Side-chain replacements in a minibinder against MoeA

The starting design is a 63-residue minibinder modelled against the molybdopterin biosynthesis protein MoeA from Bacillaceae, possibly a single domain of it.

Target sequence: MAIRKGEAHVAGIHLLDPETREYNVTYVRKFLAGQDAVLYPFLKRTQGWMLPKGNPLGIESVGGIAEKGADYANRQKGAGTRILFDLLLKEAGLSADDVNGYDREMFSHLSVAAEVKGNDNAAGLGIFPAARAMGLDFIPVADENYDLLMTKAFFESEKGNWLRSVIQSEAFKAEVAKIGGYAVVENPEPIFF

Starting design: MKKFPFIIFKDKETGEIYLLFDGTDDYSEEHPEMAALFKVMDKDDKVKVLNNPTLEELKELFK

Modelled complex:
Amino acid sequence: MAIRKGEAHVAGIHLLDPETREYNVTYVRKFLAGQDAVLYPFLKRTQGWMLPKGNPLGIESVGGIAEKGADYANRQKGAGTRILFDLLLKEAGLSADDVNGYDREMFSHLSVAAEVKGNDNAAGLGIFPAARAMGLDFIPVADENYDLLMTKAFFESEKGNWLRSVIQSEAFKAEVAKIGGYAVVENPEPIFF
Amino acid sequence: MKKFPFIIFKDKETGEIYLLFDGTDDYSEEHPEMAALFKVMDKDDKVKVLNNPTLEELKELFK
């Protein structure tokens, strides 16, 4: 019996719009208009500074990255973490030229964390589980809205109802709490397009 | 042992099989939140979850 090809019903989405500082909604309106899309609030995920243990440079902000001359380990162009970093630079009146290592790209949260682990003058931006995995200090910066994108038909289906019940279950909340840096959205309010 | 790059679900009541999420090779370290979700889903009585299944696991699923 063949698996029904191309019928994935749900996808995770956490796209920052630097113009509005909002997650997800503007992209769904722009690219999925007329598709009966639903955004379901899933998780908040914290992004933060990943720093060598003890924070030897005393970094607390993007300004500190620039002022202290940290060896910054950046993410690739298009990564949400890269977009957030660039937004922080703009808000601080800084540019790429103020950041040592701005053109140095890593392609995962764990690779950024590994780079920071190997260099006491390094810094990166990433997620708590990656910092924990490498024994790094972590300073929260911003929360991402991590949503599930699905069709209205799936959202209203018995499978959709079941999925939402699993997400709100105490079992899932307990597993999320073990990870750290994630929180299940309480009283989620889906957005219909 | 060969593993297929998808995540499938079997409804235990109806036997219907779904491709619920796009499968990804080994994103569990980068996406621990999804690993946690699939772990809880797999313990639920409504579905059986296969994440990146082997051929043998697929054969068993379709029995």
């Amino acid at each position: 019996m063949a698996i029904r090809k191309g019928e994935a019903h749900v996808a995770g989405i956490h796209l920052l719009d630097p113009e509005t500082r909002e997650y997800n909604v503007t992209y769904v309106r722009k690219f999925l208009a007329g598709q009966d899309a639903v955004l379901y609030p899933f998780l908040k995920r914290t992004q933060g500074w990943m720093l060598p243990k003890g924070n030897p440079l005393g970094i607390e902000s993007v300004g500190g990255i620039a002022e202290k001359g940290a060896d910054y380990a950046n993410r690739q162009k298009g990564a949400g973490t890269r977009i957030l970093f660039d937004l922080l630079l703009k808000e601080a009146g800084l540019s790429a030229d103020d950041v040592n290592g701005y053109d140095r790209e890593m392609f995962s949260h764990l690779s950024v964390a590994a780079e920071v682990k190997g260099n006491d003058n390094a810094a990166g931006l990433g997620i708590f589980p990656a910092a924990r995995a490498m024994g790094l200090d972590f300073i929260p910066v911003a929360d991402e809205n991590y949503d599930l994108l699905m069709t209205k038909a799936f959202f209203e289906s018995e499978k959709g109802n079941w999925l939402r019940s699993v997400i709100q279950s105490e079992a899932f909340k307990a597993e999320v709490a073990k990870i750290g840096g994630y929180a299940v959205v309480e009283n989620p309010e889906p957005i219909f397009f | 042992m060969k593993k297929f790059p998808f995540i499938i679900f079997k409804d235990k009541e109806t036997g219907e099989i779904y491709l619920l999420f796009d499968g990804t090779d080994d994103y569990s370290e980068e996406h621990p939140e999804m690993a946690a979700l699939f772990k809880v889903m797999d313990k639920d009585d409504k579905v059986k979850v296969l994440n990146n299944p082997t051929l043998e696991e697929l054969k068993e699923l379709f029995k």

The binder's second strand pairs with a target strand, with binder L20 making backbone hydrogen bonds to target H9 and V10. Its first helix lays L37, V40 and M41 against a hydrophobic surface that includes target W162, L163, V166 and F172, while binder E33 hydrogen-bonds to target Y146 and Y182. All structures and outcomes here are computed, with variants judged by interface scores and none tested in the laboratory. Each variant carries one replacement in the binder and is compared with the incumbent, the best design up to that point.

Y18→D, in the second strand, is about level with the starting design by the score. The tyrosine packs on target K159, whereas the aspartate forms a salt bridge with it and a hydrogen bond to target H9. Binder D11 loses its own salt bridge to K159, so one charge pair may simply stand in for another. The tyrosine stays.

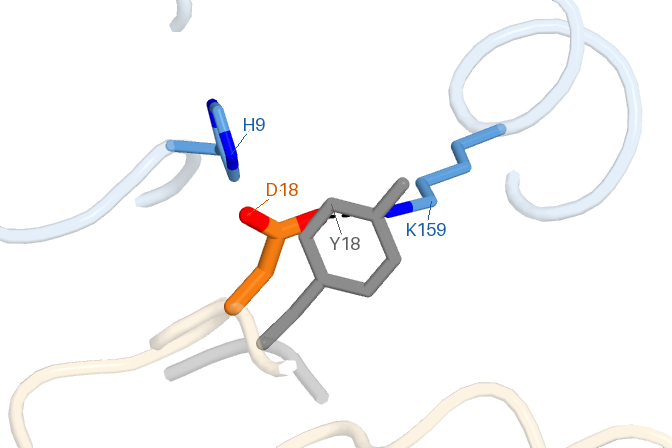
Y18→D beside target H9 and K159, with the old side chain gray, the new one orange and target residues blue. In every panel, a dashed line is a polar contact in that particular model; the description keeps to bonds found in a majority of the models.

F21→D is superior by the score. The phenylalanine, also in the second strand, packs on target V10 and L163. With aspartate the pose shifts: residue 21 makes backbone hydrogen bonds to target V10 and G12 and touches A11, while binder L19 takes over from L20 in bonding to V10. The gain probably comes from this rearranged strand pairing more than from the charge itself. This variant becomes the incumbent.

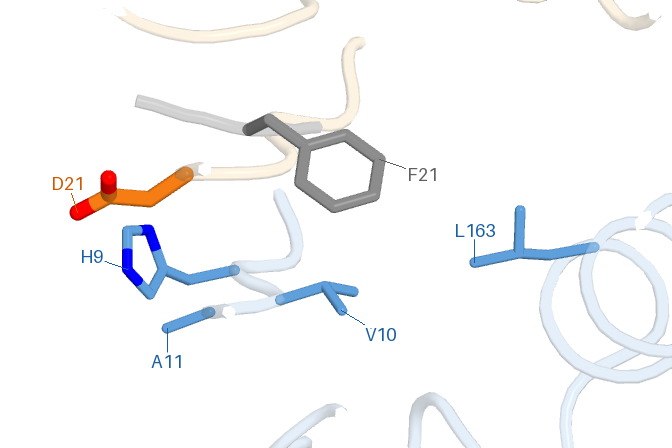
F21→D with target H9, V10, A11 and L163.

Y18→Q is far inferior by the score, and the variant has no reliable placement on the target. In the incumbent, the tyrosine rests against target A8, F154 and K159. Glutamine offers neither a ring for that packing nor a negative charge for the lysine, which may explain the result.

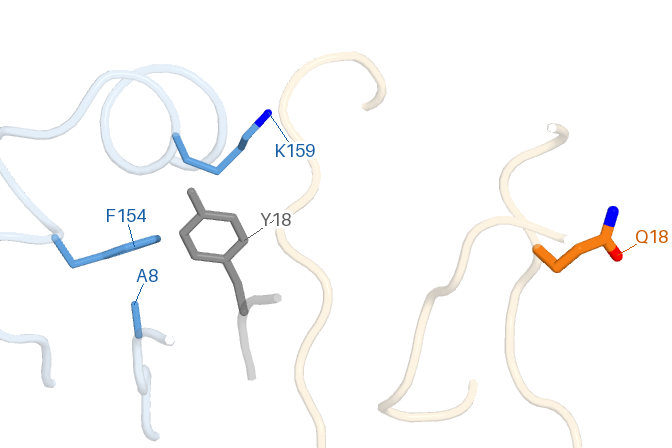
Y18→Q overlaid on the earlier design's pose, with target A8, F154 and K159.

L19→R proves superior by the score. Leucine and arginine make the same backbone hydrogen bond to target V10, and the only added contact is a distant one, between binder P32 and target P129. Arginine may suit a partly exposed strand position, but the contacts do not establish a cause. The incumbent now carries D21 and R19.

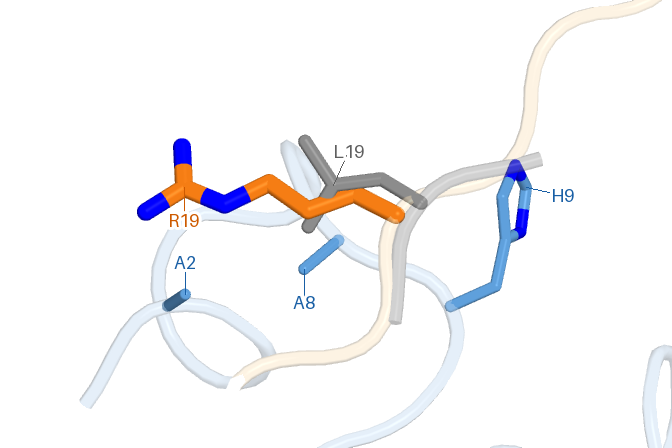
L19→R near target A2, A8 and H9.

With L20→R, the variant is far inferior by the score. The leucine packs on target V10 and L163, while the arginine variant finds no dependable binding pose. Neighbouring side chains in a strand point to opposite faces, so a charge accepted at position 19 plausibly meets hydrophobic surroundings at position 20.

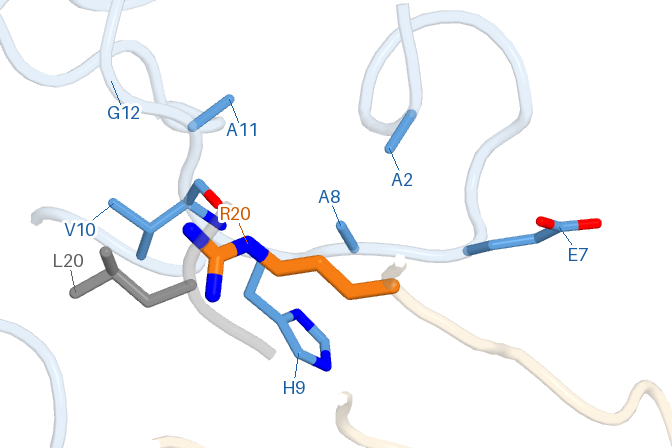
L20→R superimposed on the earlier design's pose, with target A2 and E7 through G12.

E33→M, in the first helix, is also far inferior by the score. The glutamate packs on target L43, Y146 and Y182 and hydrogen-bonds to both tyrosines. Methionine keeps the packing and reaches target F42, but the hydrogen bonds disappear and the pose moves. Extra hydrophobic contact seems a poor exchange for a polar anchor here.

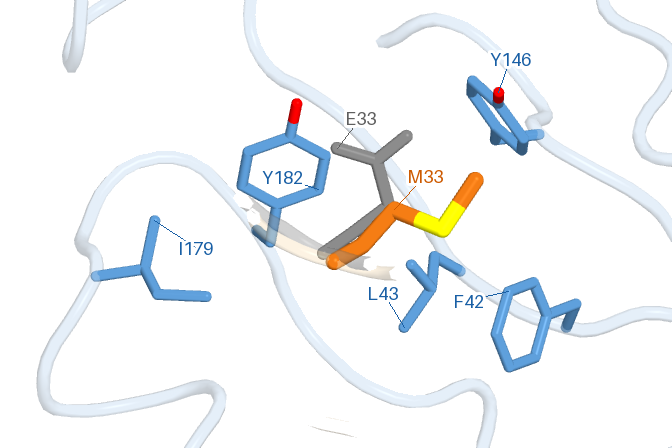
E33→M among target F42, L43, Y146, I179 and Y182.

Y18→H comes out far inferior by the score, with no trustworthy pose. The tyrosine's packing on target F154 and K159 is apparently hard to reproduce with a smaller, more polar ring that lacks aspartate's negative charge.

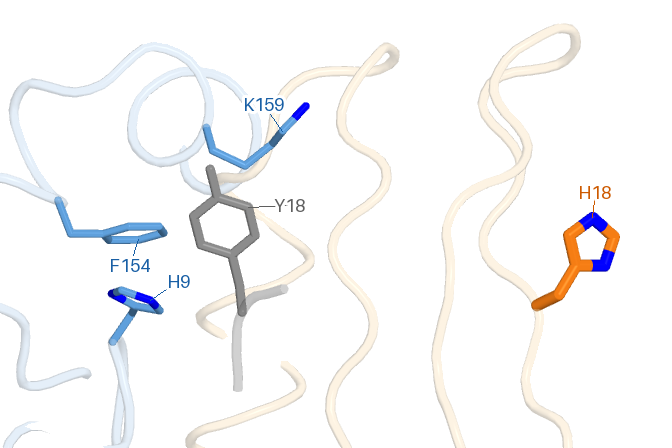
Y18→H placed on the earlier design's pose, with target H9, F154 and K159.

R19→F is inferior by the score. Phenylalanine preserves the backbone hydrogen bond to target V10 and adds backbone bonding to H9, so the contacts do not account for the decline. Both hydrophobic residues tried here trail arginine, which suggests a preference for a polar side chain.

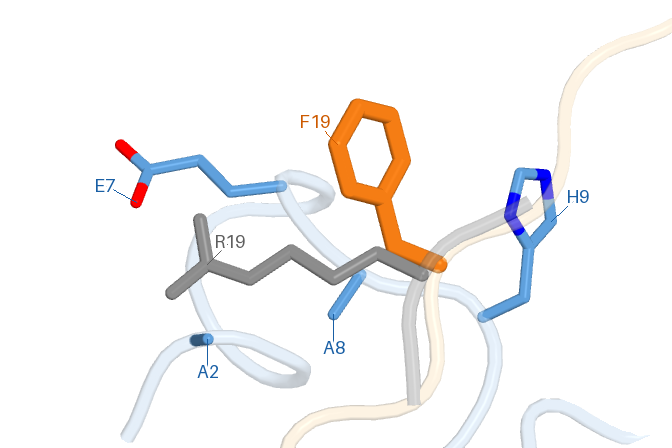
R19→F near target A2, E7, A8 and H9.

L37→A is far inferior by the score. Both residues touch target F172 from the first helix, but alanine's methyl group fills much less space, and binder L20 also loses contact with target L163. A new salt bridge from binder D26 to target R75 does not make up the difference. The likely cost is looser hydrophobic packing in the middle of the interface.

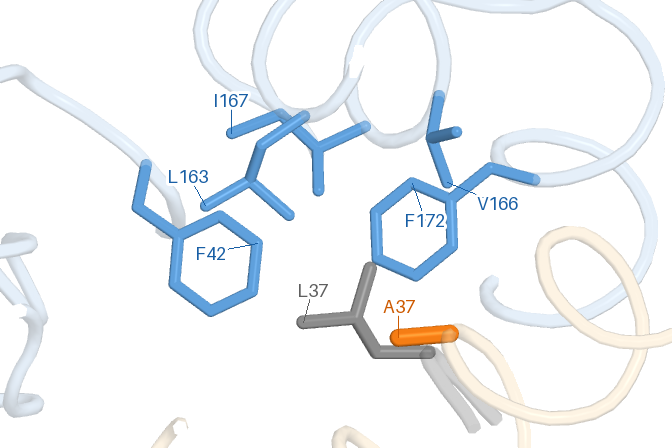
L37→A with target F42, L163, V166, I167 and F172.

V40→W, a turn further along the helix, is far inferior by the score. Valine fits against target V166, A171 and F172. Tryptophan keeps the latter two but leaves V166 for E175, and binder P32 comes away from target P129. The large ring probably cannot settle into the valine's space and disturbs the seating of the helix.

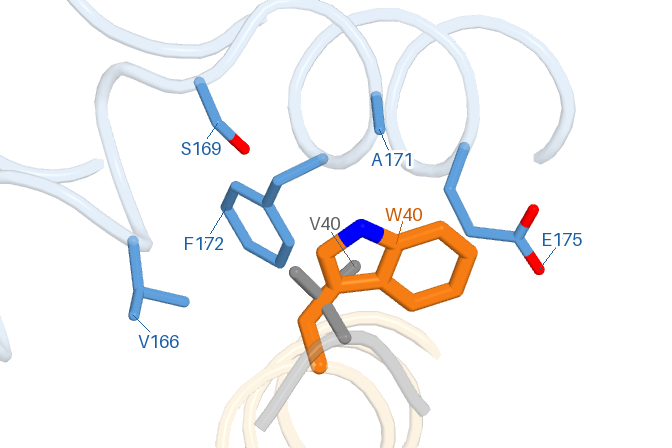
V40→W with target V166, S169, A171, F172 and E175.

For Y18→W, the result is far inferior by the score. Tryptophan retains the tyrosine's contacts with target F154 and K159 and extends to W162 and L163. However, binder F9 loses its packing on K159 and W162, and binder D11 its packing on K159. The larger ring appears to gain contact by displacing its neighbours.

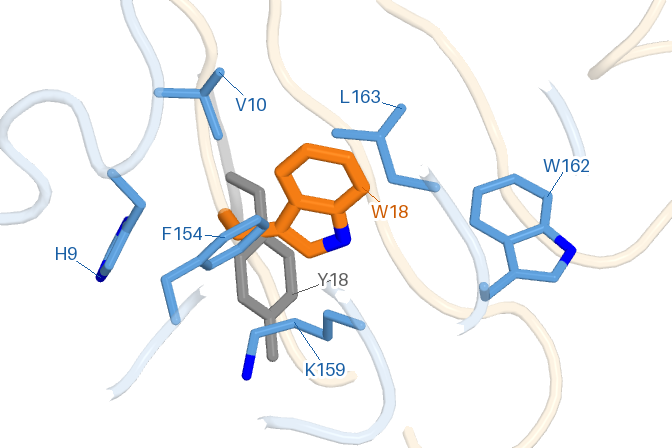
Y18→W with target H9, V10, F154, K159, W162 and L163.

E33→D leaves the score about unchanged. The shorter aspartate gives up target L43 and Y146 but still packs on and hydrogen-bonds to Y182, while binder M34 picks up target F42 and binder D25 touches target A79. Set beside methionine, this suggests that a carboxylate able to reach Y182 matters more than side-chain length. The incumbent keeps its glutamate.

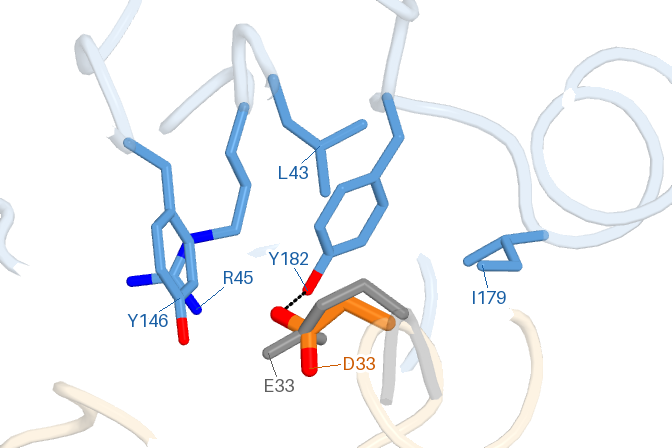
E33→D with target L43, R45, Y146, I179 and Y182.

S28→I is far inferior by the score. The serine, in the loop before the first helix, only grazes target S108, and isoleucine makes no lasting contact with the target. The pose shifts, with binder L37 replacing L20 against target L163. A bulky, branched residue may alter the loop's shape, though the local contacts give little evidence.

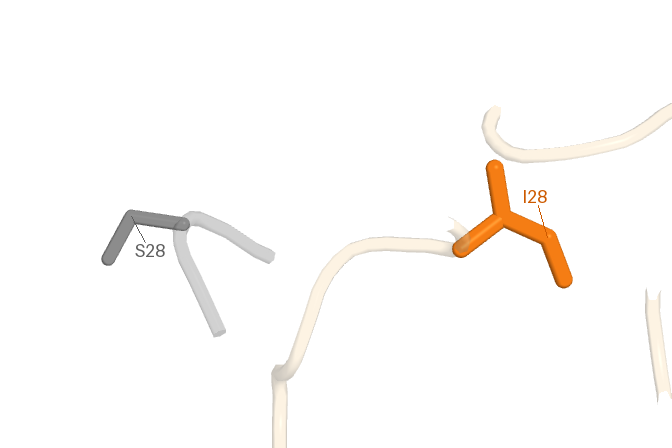
S28→I with the old binder overlaid on the new pose and no target residue near enough to draw.

K43→R is likewise far inferior by the score. The lysine, late in the first helix, has no persistent target contact, and arginine merely brushes target A171. Target L163 loses binder L20 and gains L37 and M41. These changes do not explain so large an effect from a replacement that keeps the same charge.

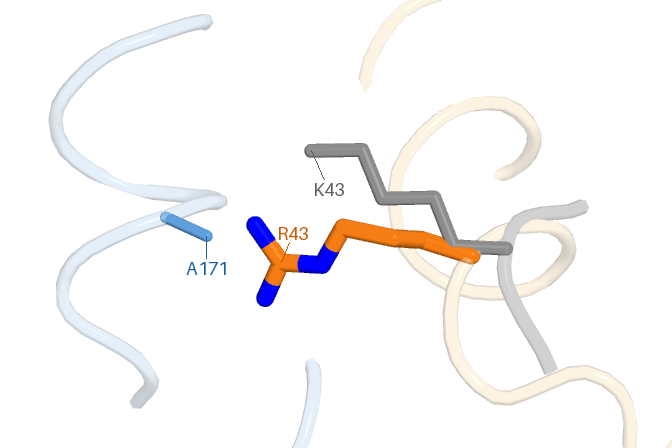
K43→R beside target A171.

P32→I is inferior by the score. Proline, at the start of the first helix, packs on target P129, I179 and Y182, and isoleucine keeps only P129 and I179. Binder E33 trades its hydrogen bond to target Y146 for a salt bridge with R45, and binder A36 leaves target F172 and E175. Proline's rigid ring may help position the helix that follows.

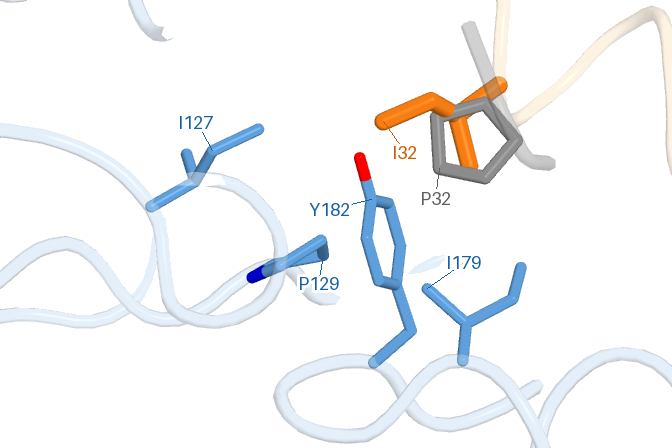
P32→I with target I127, P129, I179 and Y182.

D44→E is far inferior by the score. Both side chains, in the loop after the first helix, hydrogen-bond to target W162, and glutamate also packs on it. Meanwhile binder F9 moves from W162 to target F154, and binder L20 loses target L163. Keeping the bond with a longer side chain may force the surroundings to adjust, although the size of the loss is not well explained.

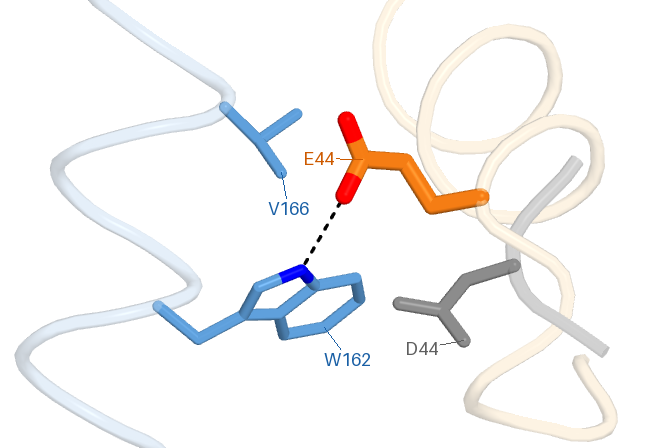
D44→E with target W162 and V166.

V47→I, in the third strand, is superior by the score. Valine packs on target W162, and isoleucine holds that contact while reaching target K159. Binder R19 also gains packing on target E7 and a backbone hydrogen bond to H9. The added carbon plausibly fills a small gap while preserving the branched shape that suits a strand. This replacement is kept.

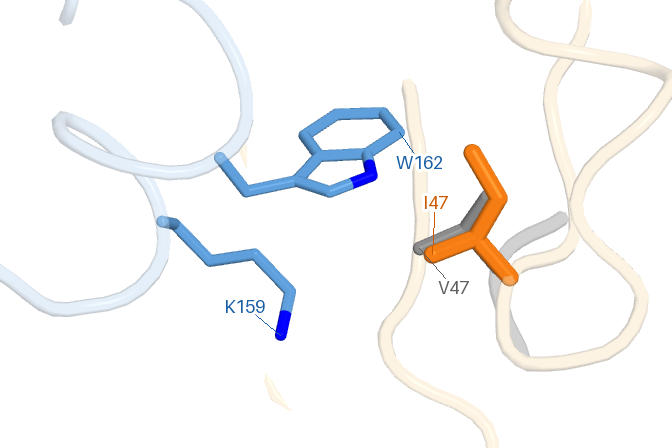
V47→I with target K159 and W162.

The best design overall is F21→D/L19→R/V47→I. It is far superior to the starting design by the score, and its interface is predicted with confidence.

Final design: MKKFPFIIFKDKETGEIYRLDDGTDDYSEEHPEMAALFKVMDKDDKIKVLNNPTLEELKELFK

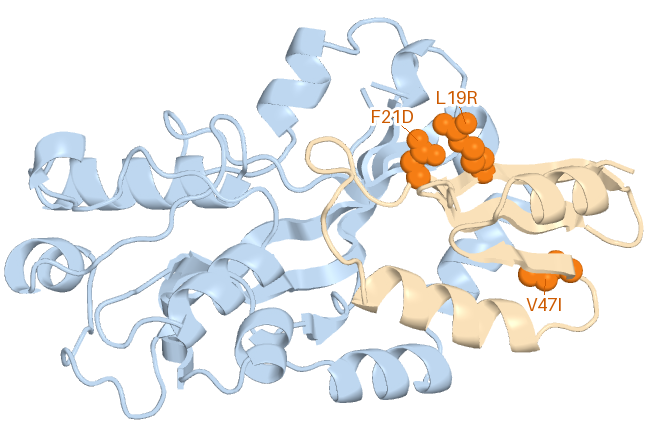
The whole final complex, with the target pale blue, the binder pale orange and the side chains that differ from the start as orange spheres.

The predictions favor a binder that pairs a strand with target H9, V10 and G12 and lays a helix across the neighbouring hydrophobic surface. Along the strand, they prefer arginine at binder position 19, hydrophobic leucine at 20 and aspartate at 21. Position 18 favors tyrosine against target F154 and K159; aspartate matches it in the starting design but is untested after the strand pairing changes.

On the helix, the favored residues are proline at 32, a carboxylate at 33 that hydrogen-bonds to target Y182, leucine at 37 against target F172 and a compact valine at 40. Target W162 is best served by the short aspartate at binder position 44 and isoleucine at 47. The predictions argue against tryptophan at 18 or 40, glutamine or histidine at 18, arginine at 20, a purely hydrophobic residue at 33 and shrinking 37 to alanine. They also favor leaving binder S28 and K43 in place, even though these make little or no contact with the target.